Substitutions in a nanobody against an archaeal eL8-family protein

A phenylalanine on a β-strand marks the site considered here, on the ribosomal protein eL8/eL30/eS12/Gadd45 domain-containing protein of a Candidatus Bathyarchaeota archaeon. The binder is a 124-residue nanobody. All structures and binding changes are computed predictions, and none has been checked by measurement.

Target sequence: MEATMAEKASLSSRLELLAKTGSFVAGFNEVYRLLLRGKLEGVIYVSSLPKPLLNKLSNAIELSKTPAVVYEGSRVVLGKALNLKHPASVIGILSQGESGILEDIKQNVKQG

Starting binder sequence: QVQLVESGGSLVQPGGSLRLSCAASGRDFRNYIIGWFRQAPGKEREFVAAIILIVGDTNYADSAKGRFTLSRDNTKNTVYLQMNSLKPDDTAVYYCAAGRTFDGGSGTLYNAYWGQGTQVTVSS

Predicted starting complex, target first:
């Protein structure tokens, strides 16, 4: 399946458009709080997230039934893709704007 | 692309109340996070409160909790900060800001557009 490389390129393009036209929160604590309250449309997190944080995040994602995807790049690359001035490990999407990113995230969640 | 105009700043006695307004112009206003910040003479600008417009969620600095309340009127693209039980320490220029990314732990609003500010003075 060629989806991994094409998926990363597609996700990177959607992240850029998310940053330009959508809105989101950054940081584990803010994302976790909003997840528990069911306020997020989607979550993006890096594969290098420490196990204790990953467990908390996974539980909140499951309880809130929020679409989520693992970003295979580094926290530095994720931060830059979203035009942030610092690395980012966890992103909570409030509005996708014109990015189309939520449809990509929902497909990855189903493939599980 | 977003222009913000604050209003409602005034001179008020301790214990009094004021309502600040942040009127926004520009498309896509609903996708913004609107924050209120304040700067007293000789001090750094500090976070007061923020509202995530699309979901209505609010975040308050410790100094504002219990006394200040955010609300909004989407038909007027306006966010309000109701300030009750005002103290002399609340004297500052109050700024509203609109950004797409917010860190609630630090009270940081990234790549924000800023208004010019409105003066609040709490004095007897």
């Amino acid at each position: 399946m060629e989806a991994t490389m094409a998926e990363k390129a597609s996700l990177s393009s959607r992240l850029e458009l998310l940053a330009k036209t959508g809105s989101f929160v950054a940081g584990f604590n803010e994302v976790y709080r909003l997840l528990l309250r069911g306020k997020l449309e989607g979550v993006i997190y890096v594969s290098s997230l420490p196990k204790p944080l990953l467990n908390k995040l996974s539980n909140a994602i499951e309880l809130s039934k929020t679409p989520a995807v693992v970003y295979e790049g580094s926290r530095v690359v994720l931060g830059k893709a979203l035009n942030l001035k610092h690395p980012a490990s966890v992103i909570g999407i409030l509005s996708q704007g014109e990015s189309g990113i939520l449809e990509d995230i929902k497909q990855n969640v189903k493939q599980g | 692309q977003v222009q913000l105009v604050e209003s409602g700043g005034s001179l008020v006695q301790p214990g009094g109340s004021l309502r600040l307004s942040c009127a926004a112009s520009g498309r896509d206003f609903r996708n913004y996070i609107i924050g209120w910040f304040r700067q007293a003479p000789g001090k750094e600008r500090e976070f007061v409160a923020a509202i995530i417009l699309i979901v209505g969620d609010t975040n308050y600095a410790d100094s504002a909790k219990g006394r200040f309340t955010l609300s909004r009127d989407n038909t007027k693209n306006t966010v309000y900060l109701q300030m009750n039980s005002l103290k002399p320490d609340d004297t500052a220029v109050y700024y509203c800001a609109a950004g797409r990314t917010f860190d609630g732990g630090s009270g940081t609003l990234y790549n924000a557009y800023w208004g010019q500010g409105t003066q609040v003075t709490v004095s007897s």

Numbering is sequential along each chain and follows no antibody scheme. Initially, the binder's CDR3 loop lies against target F24 and reaches H86, CDR2 meets target R33, L34, R37, K39 and L94, and CDR1 touches target S23 and L94. Each trial modifies the best design so far, called the reference, and is compared with it.

With T101W, binding is expected to fall sharply. Binder T101 in CDR3 rests against target F24, whereas the variant cannot be placed reliably on the target. The bulky indole probably has no room beside this strand.

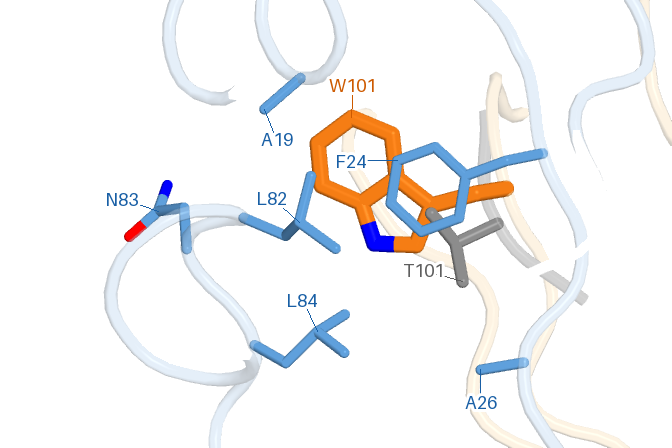
T101W near target A19, F24 and L84, with the old side chain gray, the new one orange and target residues blue. Throughout, dashed lines are the polar contacts of just the one model drawn; some don't hold up in repeat predictions, and the text doesn't count them.

Modelling V55L+G104V suggests poorer binding. In the reference, binder V55 in CDR2 touches target K39, and G104 in CDR3 grazes target E30. Both substitutions add bulk, but the variant gives no dependable complex, and neither can be singled out.

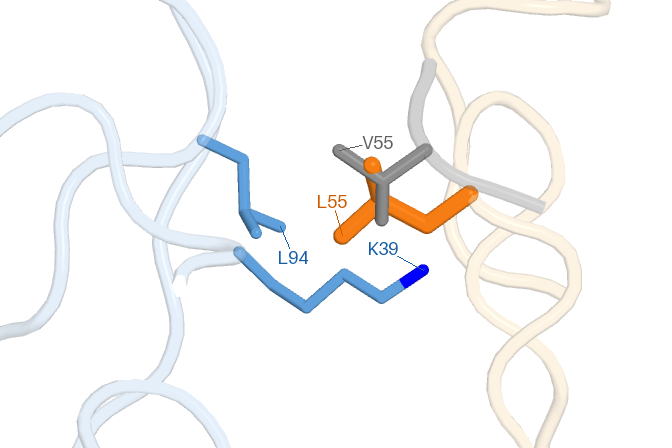
V55L beside target K39 and L94.

Consider I34M+Y110E, which is predicted to help binding. Binder position 34 in CDR1 has no stable target contact before or after. In CDR3, Y110 hydrogen-bonds to target H86, while E110 lies against target L84. An acid may suit a loop that carries target K85, although the substitutions are not tested separately. Both enter the reference.

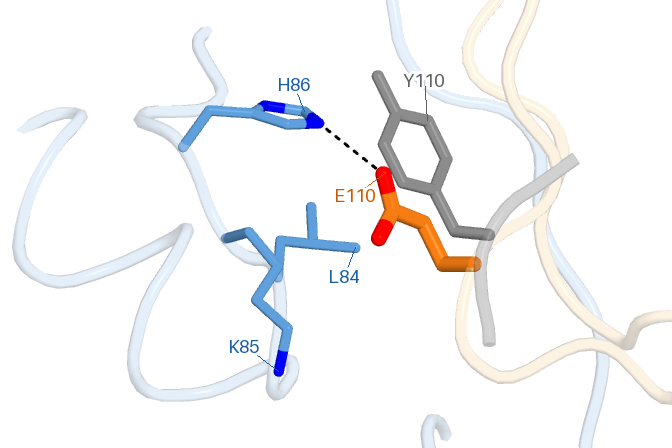
Y110E beside target L84, K85 and H86.

Once L109E is introduced, binding is expected to increase. Neither side chain at this CDR3 position steadily touches the target, and binder I33 loosens its contact with target L94, so the contacts do not explain the gain. L109E is carried forward.

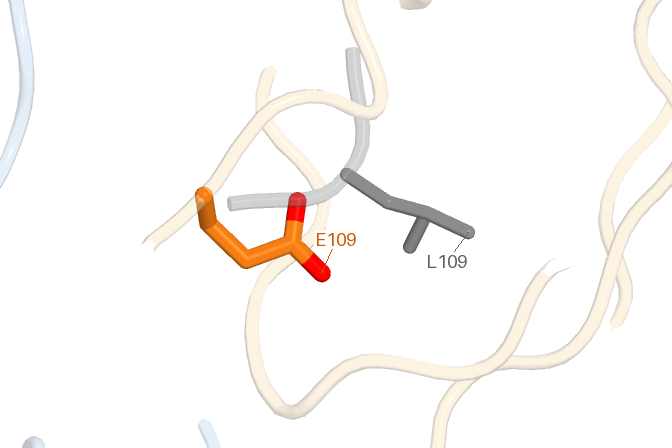
L109E, with the old binder laid onto the new pose and no target residue close enough to draw.

Modelling R100K+D103Y suggests much poorer binding. In CDR3, binder R100 hydrogen-bonds to the backbone of target K20, T21 and G22 and pairs its main chain with target F24, while binder D103 hydrogen-bonds to target H86. The variant has no reliable placement. Lysine may fail to reproduce arginine's spread of hydrogen bonds, though the tyrosine could also be responsible.

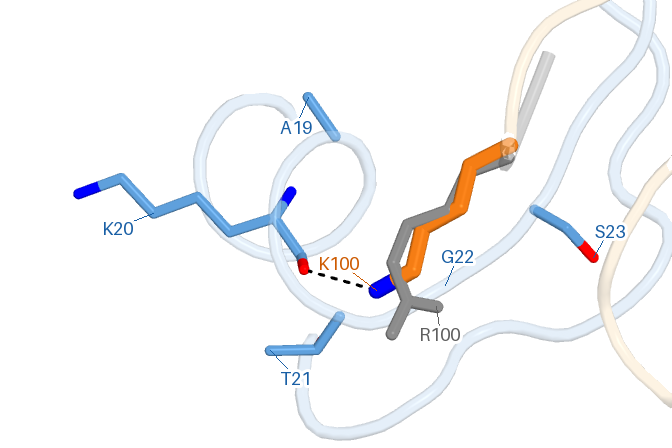
R100K beside target K20, T21, G22 and S23.

Next is D57P+N59L, predicted to hurt binding severely. In CDR2, binder D57 forms salt bridges with R33 and R37 on a target helix, and binder N59 brushes target E30 and R33. No convincing complex emerges for the variant, plausibly because proline removes the charge and constrains the backbone, although leucine may contribute.

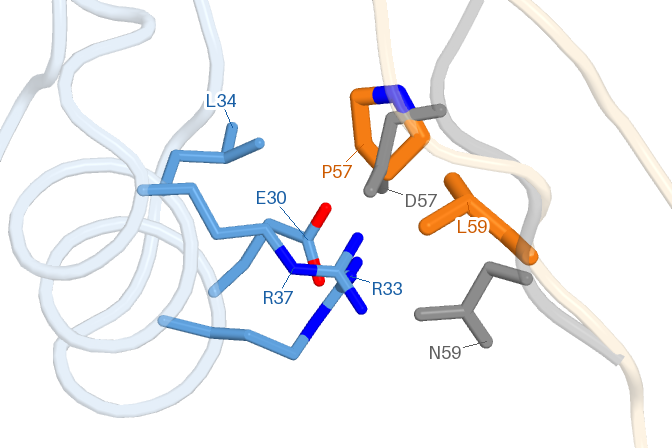
D57P+N59L laid onto the earlier design's pose, near target E30, R33, L34 and R37.

With D57N+E110K, binding is expected to drop far below the reference. Asparagine keeps the shape of binder D57 but cannot form its salt bridges, and the variant's position on the target is unresolved. Binder E110 has no lasting contact in the reference, which points toward the charge at 57, but lysine at 110 might also repel target K85.

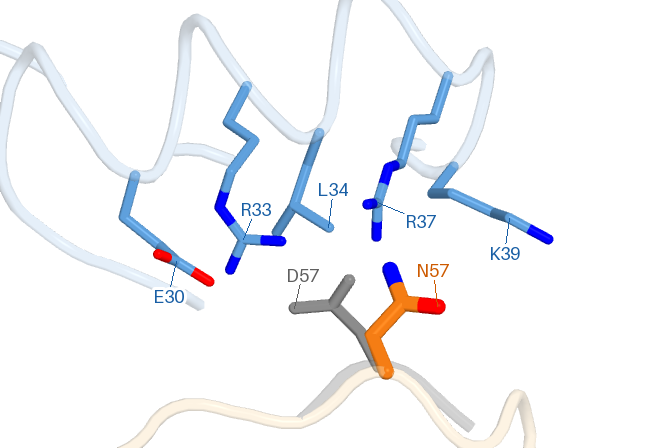
D57N laid onto the earlier design's pose, near target R33, L34 and R37.

Calculations on I54P+F102Y suggest weaker binding. Binder I54 in CDR2 leans on target L94, a contact proline loses. In CDR3, Y102 keeps the main-chain hydrogen bonds of F102 to target F24 and A26, still touches E30 and adds V25. Proline therefore seems the likelier cause, although it is not isolated.

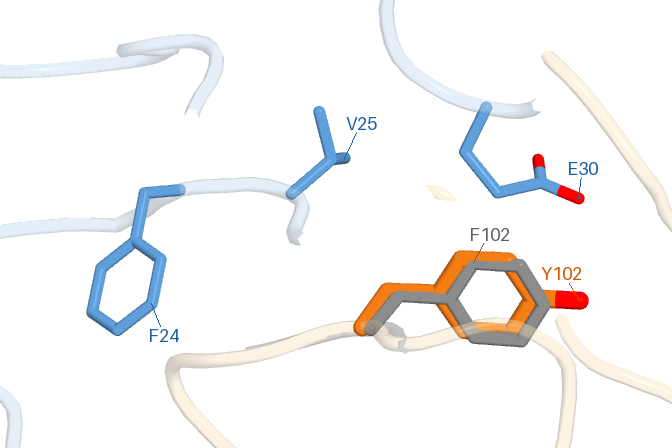
F102Y beside target F24, V25 and E30.

Consider I33V+D103S, which is predicted to hurt binding greatly. Binder I33 only skims target S23 and L94, whereas binder D103 is hydrogen-bonded to target H86. The variant cannot be positioned with confidence. Serine may be too short to replace the carboxylate, though an effect of valine is not excluded.

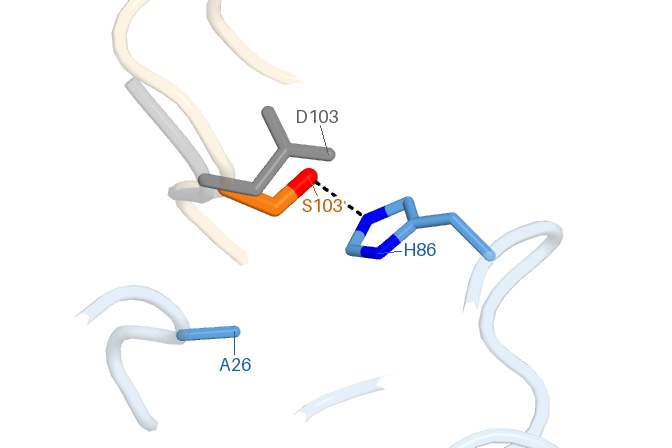
D103S near target A26 and H86.

Once V55I+F102K is introduced, binding is expected to decrease. Binder I55 only grazes target K39 and L94. Binder K102 reaches target F24, L84 and H86 but gives up the main-chain pairing with F24 and A26, which these contacts apparently cannot replace.

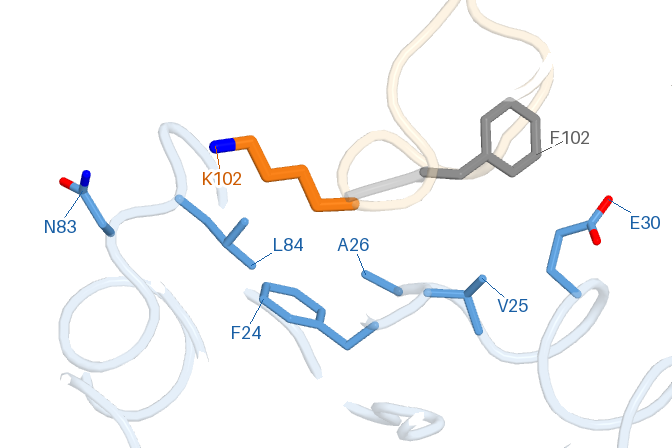
F102K near target F24, A26, E30 and L84.

Modelling F102G suggests far weaker binding. The pairing with target F24 and A26 and the contact with E30 disappear, the glycine backbone bonds to target H86 instead, and the binder shifts. The phenyl ring may thus help hold CDR3 in register with the strand.

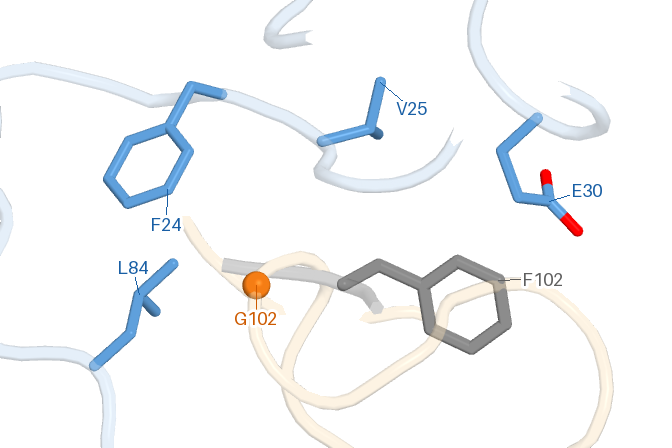
F102G near target F24, V25, E30 and L84.

Next is T58Q+F102H, predicted to hurt binding substantially. Binder position 58 in CDR2 has marginal contact with target R33 either way. Binder H102 preserves the strand pairing but no longer rests on target E30. A smaller, more polar ring may fill this space poorly, though glutamine could share the blame.

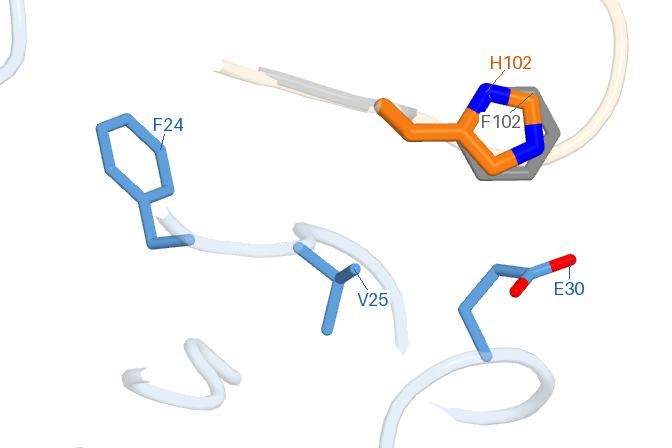
F102H beside target F24, V25 and E30.

With D103Y+G104W, binding is expected to decline steeply. Binder Y103 still touches target H86 but lacks aspartate's hydrogen bond, and W104 meets target E30, where glycine had no steady contact. Binder I54 also loses target L94, and binder R100 its hydrogen bond to target T21, suggesting that the added bulk disturbs the wider interface.

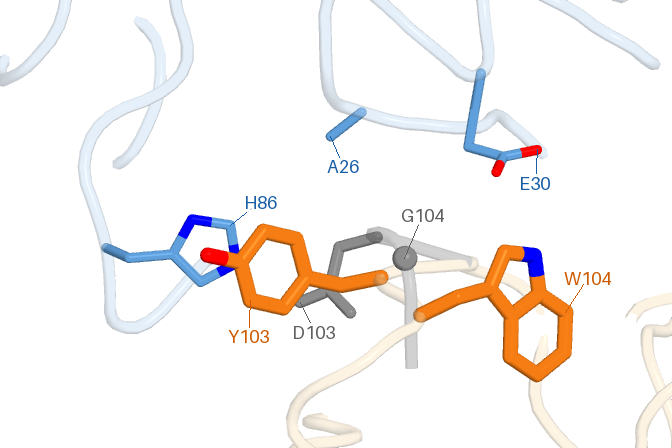
D103Y+G104W near target A26, E30 and H86.

Calculations on V55I suggest essentially unchanged binding. Isoleucine keeps valine's contact with target K39 and adds target L34. The extra carbon seems tolerated without clear benefit, and the reference keeps valine.

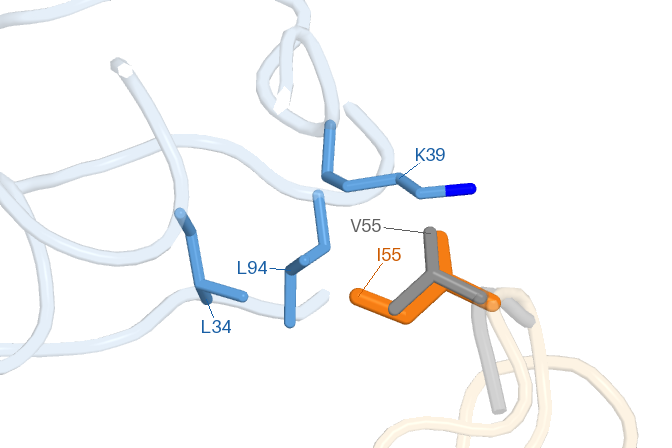
V55I among target L34, K39 and L94.

Consider N31G+T101L, which is predicted to hurt binding severely. Binder N31 in CDR1 bonds through its backbone to target S23, and binder T101 sits on target F24. The variant yields no trustworthy complex. As with tryptophan, crowding at 101 is plausible, although glycine could also loosen CDR1.

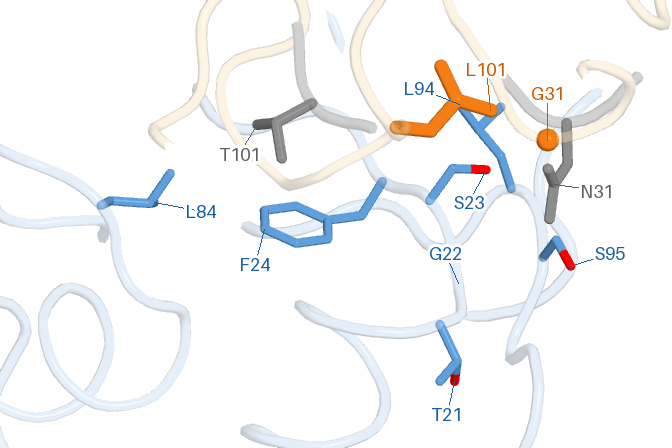
N31G+T101L laid onto the earlier design's pose, near target S23, F24, L84 and S95.

Once I54R is introduced, binding is expected to stay about level. Arginine retains isoleucine's contact with target L94 and hydrogen-bonds to its backbone. Binder E110 gains a salt bridge to target K85 while binder R100 lets go of target K20, so gains and losses may cancel. The reference stands.

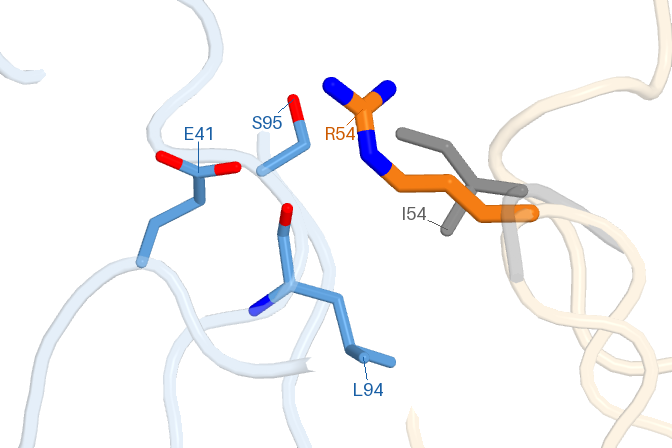
I54R near target E41, L94 and S95.

Modelling I54R+T101A suggests better binding. Binder R54 bonds to the backbone of target L94 and touches S95, A101 keeps threonine's contact with target F24, and binder N111 gains a hydrogen bond to target N83. Since I54R alone is predicted to be about neutral, the gain likely comes from alanine or the combination, perhaps because a methyl group fits more easily against the strand. Both are carried forward.

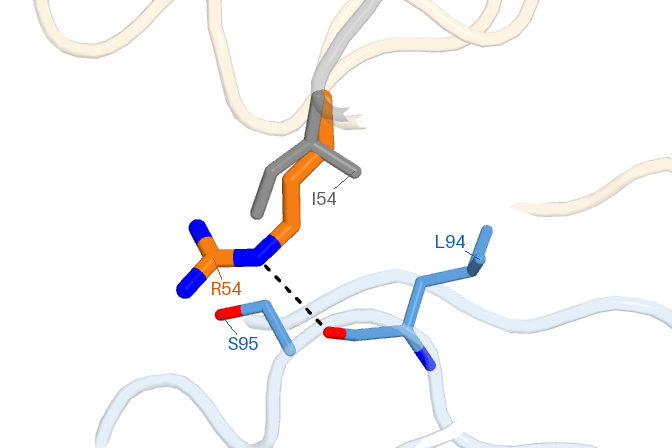
I54R beside target L94 and S95.

Next is I52M+V55I, predicted to help binding. Binder I52 in CDR2 touches target L94, whereas the longer, flexible methionine spans V25, L34 and L94. Binder I55 adds target L94 to its K39 contact, and binder N59 gains a hydrogen bond to target E30. V55I has little computed effect on the earlier reference, so methionine probably contributes by covering this hydrophobic patch, alone or with isoleucine. Both are kept.

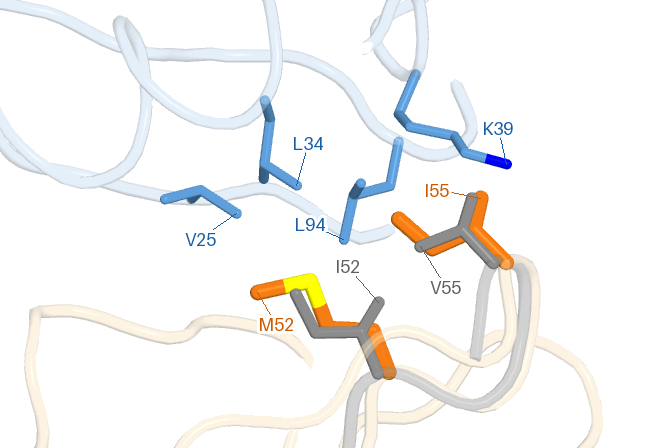
I52M+V55I among target V25, L34, K39 and L94.

The best design overall is I34M+I52M+I54R+V55I+T101A+L109E+Y110E, predicted to bind far better than the start. Its interface is confidently modelled and includes a salt bridge from binder R54 to target E41.

Final binder sequence: QVQLVESGGSLVQPGGSLRLSCAASGRDFRNYIMGWFRQAPGKEREFVAAIMLRIGDTNYADSAKGRFTLSRDNTKNTVYLQMNSLKPDDTAVYYCAAGRAFDGGSGTEENAYWGQGTQVTVSS

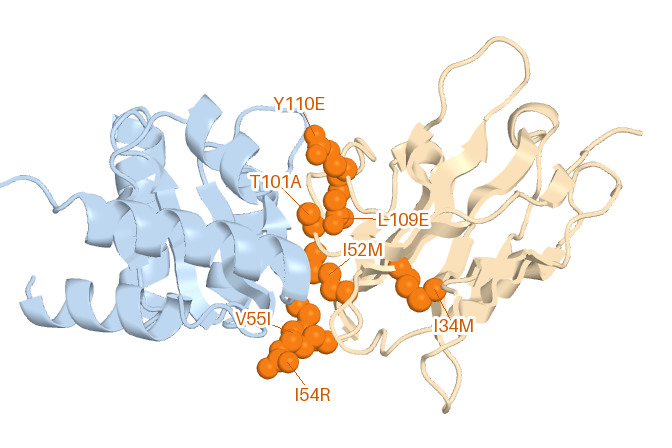
The final complex, with the target pale blue, the binder pale orange and side chains that differ from the start as orange spheres.

The predictions favor a binder whose CDR3 pairs its backbone with the target strand at F24 and A26. That loop does best with arginine at 100 for the backbone of target K20 to G22, a small residue at 101, phenylalanine at 102 and aspartate at 103 for target H86. In CDR2, they favor aspartate at 57 facing target R33 and R37, and hydrophobic side chains at 52 and 55 around target L94, with arginine accommodated at 54. Glutamates at binder 109 and 110 accompany predicted gains, for less clear reasons. The changes to avoid are bulk at 101 and loss of the phenyl ring at 102 and, on the evidence of paired substitutions only, replacement of D57, R100 or D103, enlargement of G104, and proline at 54.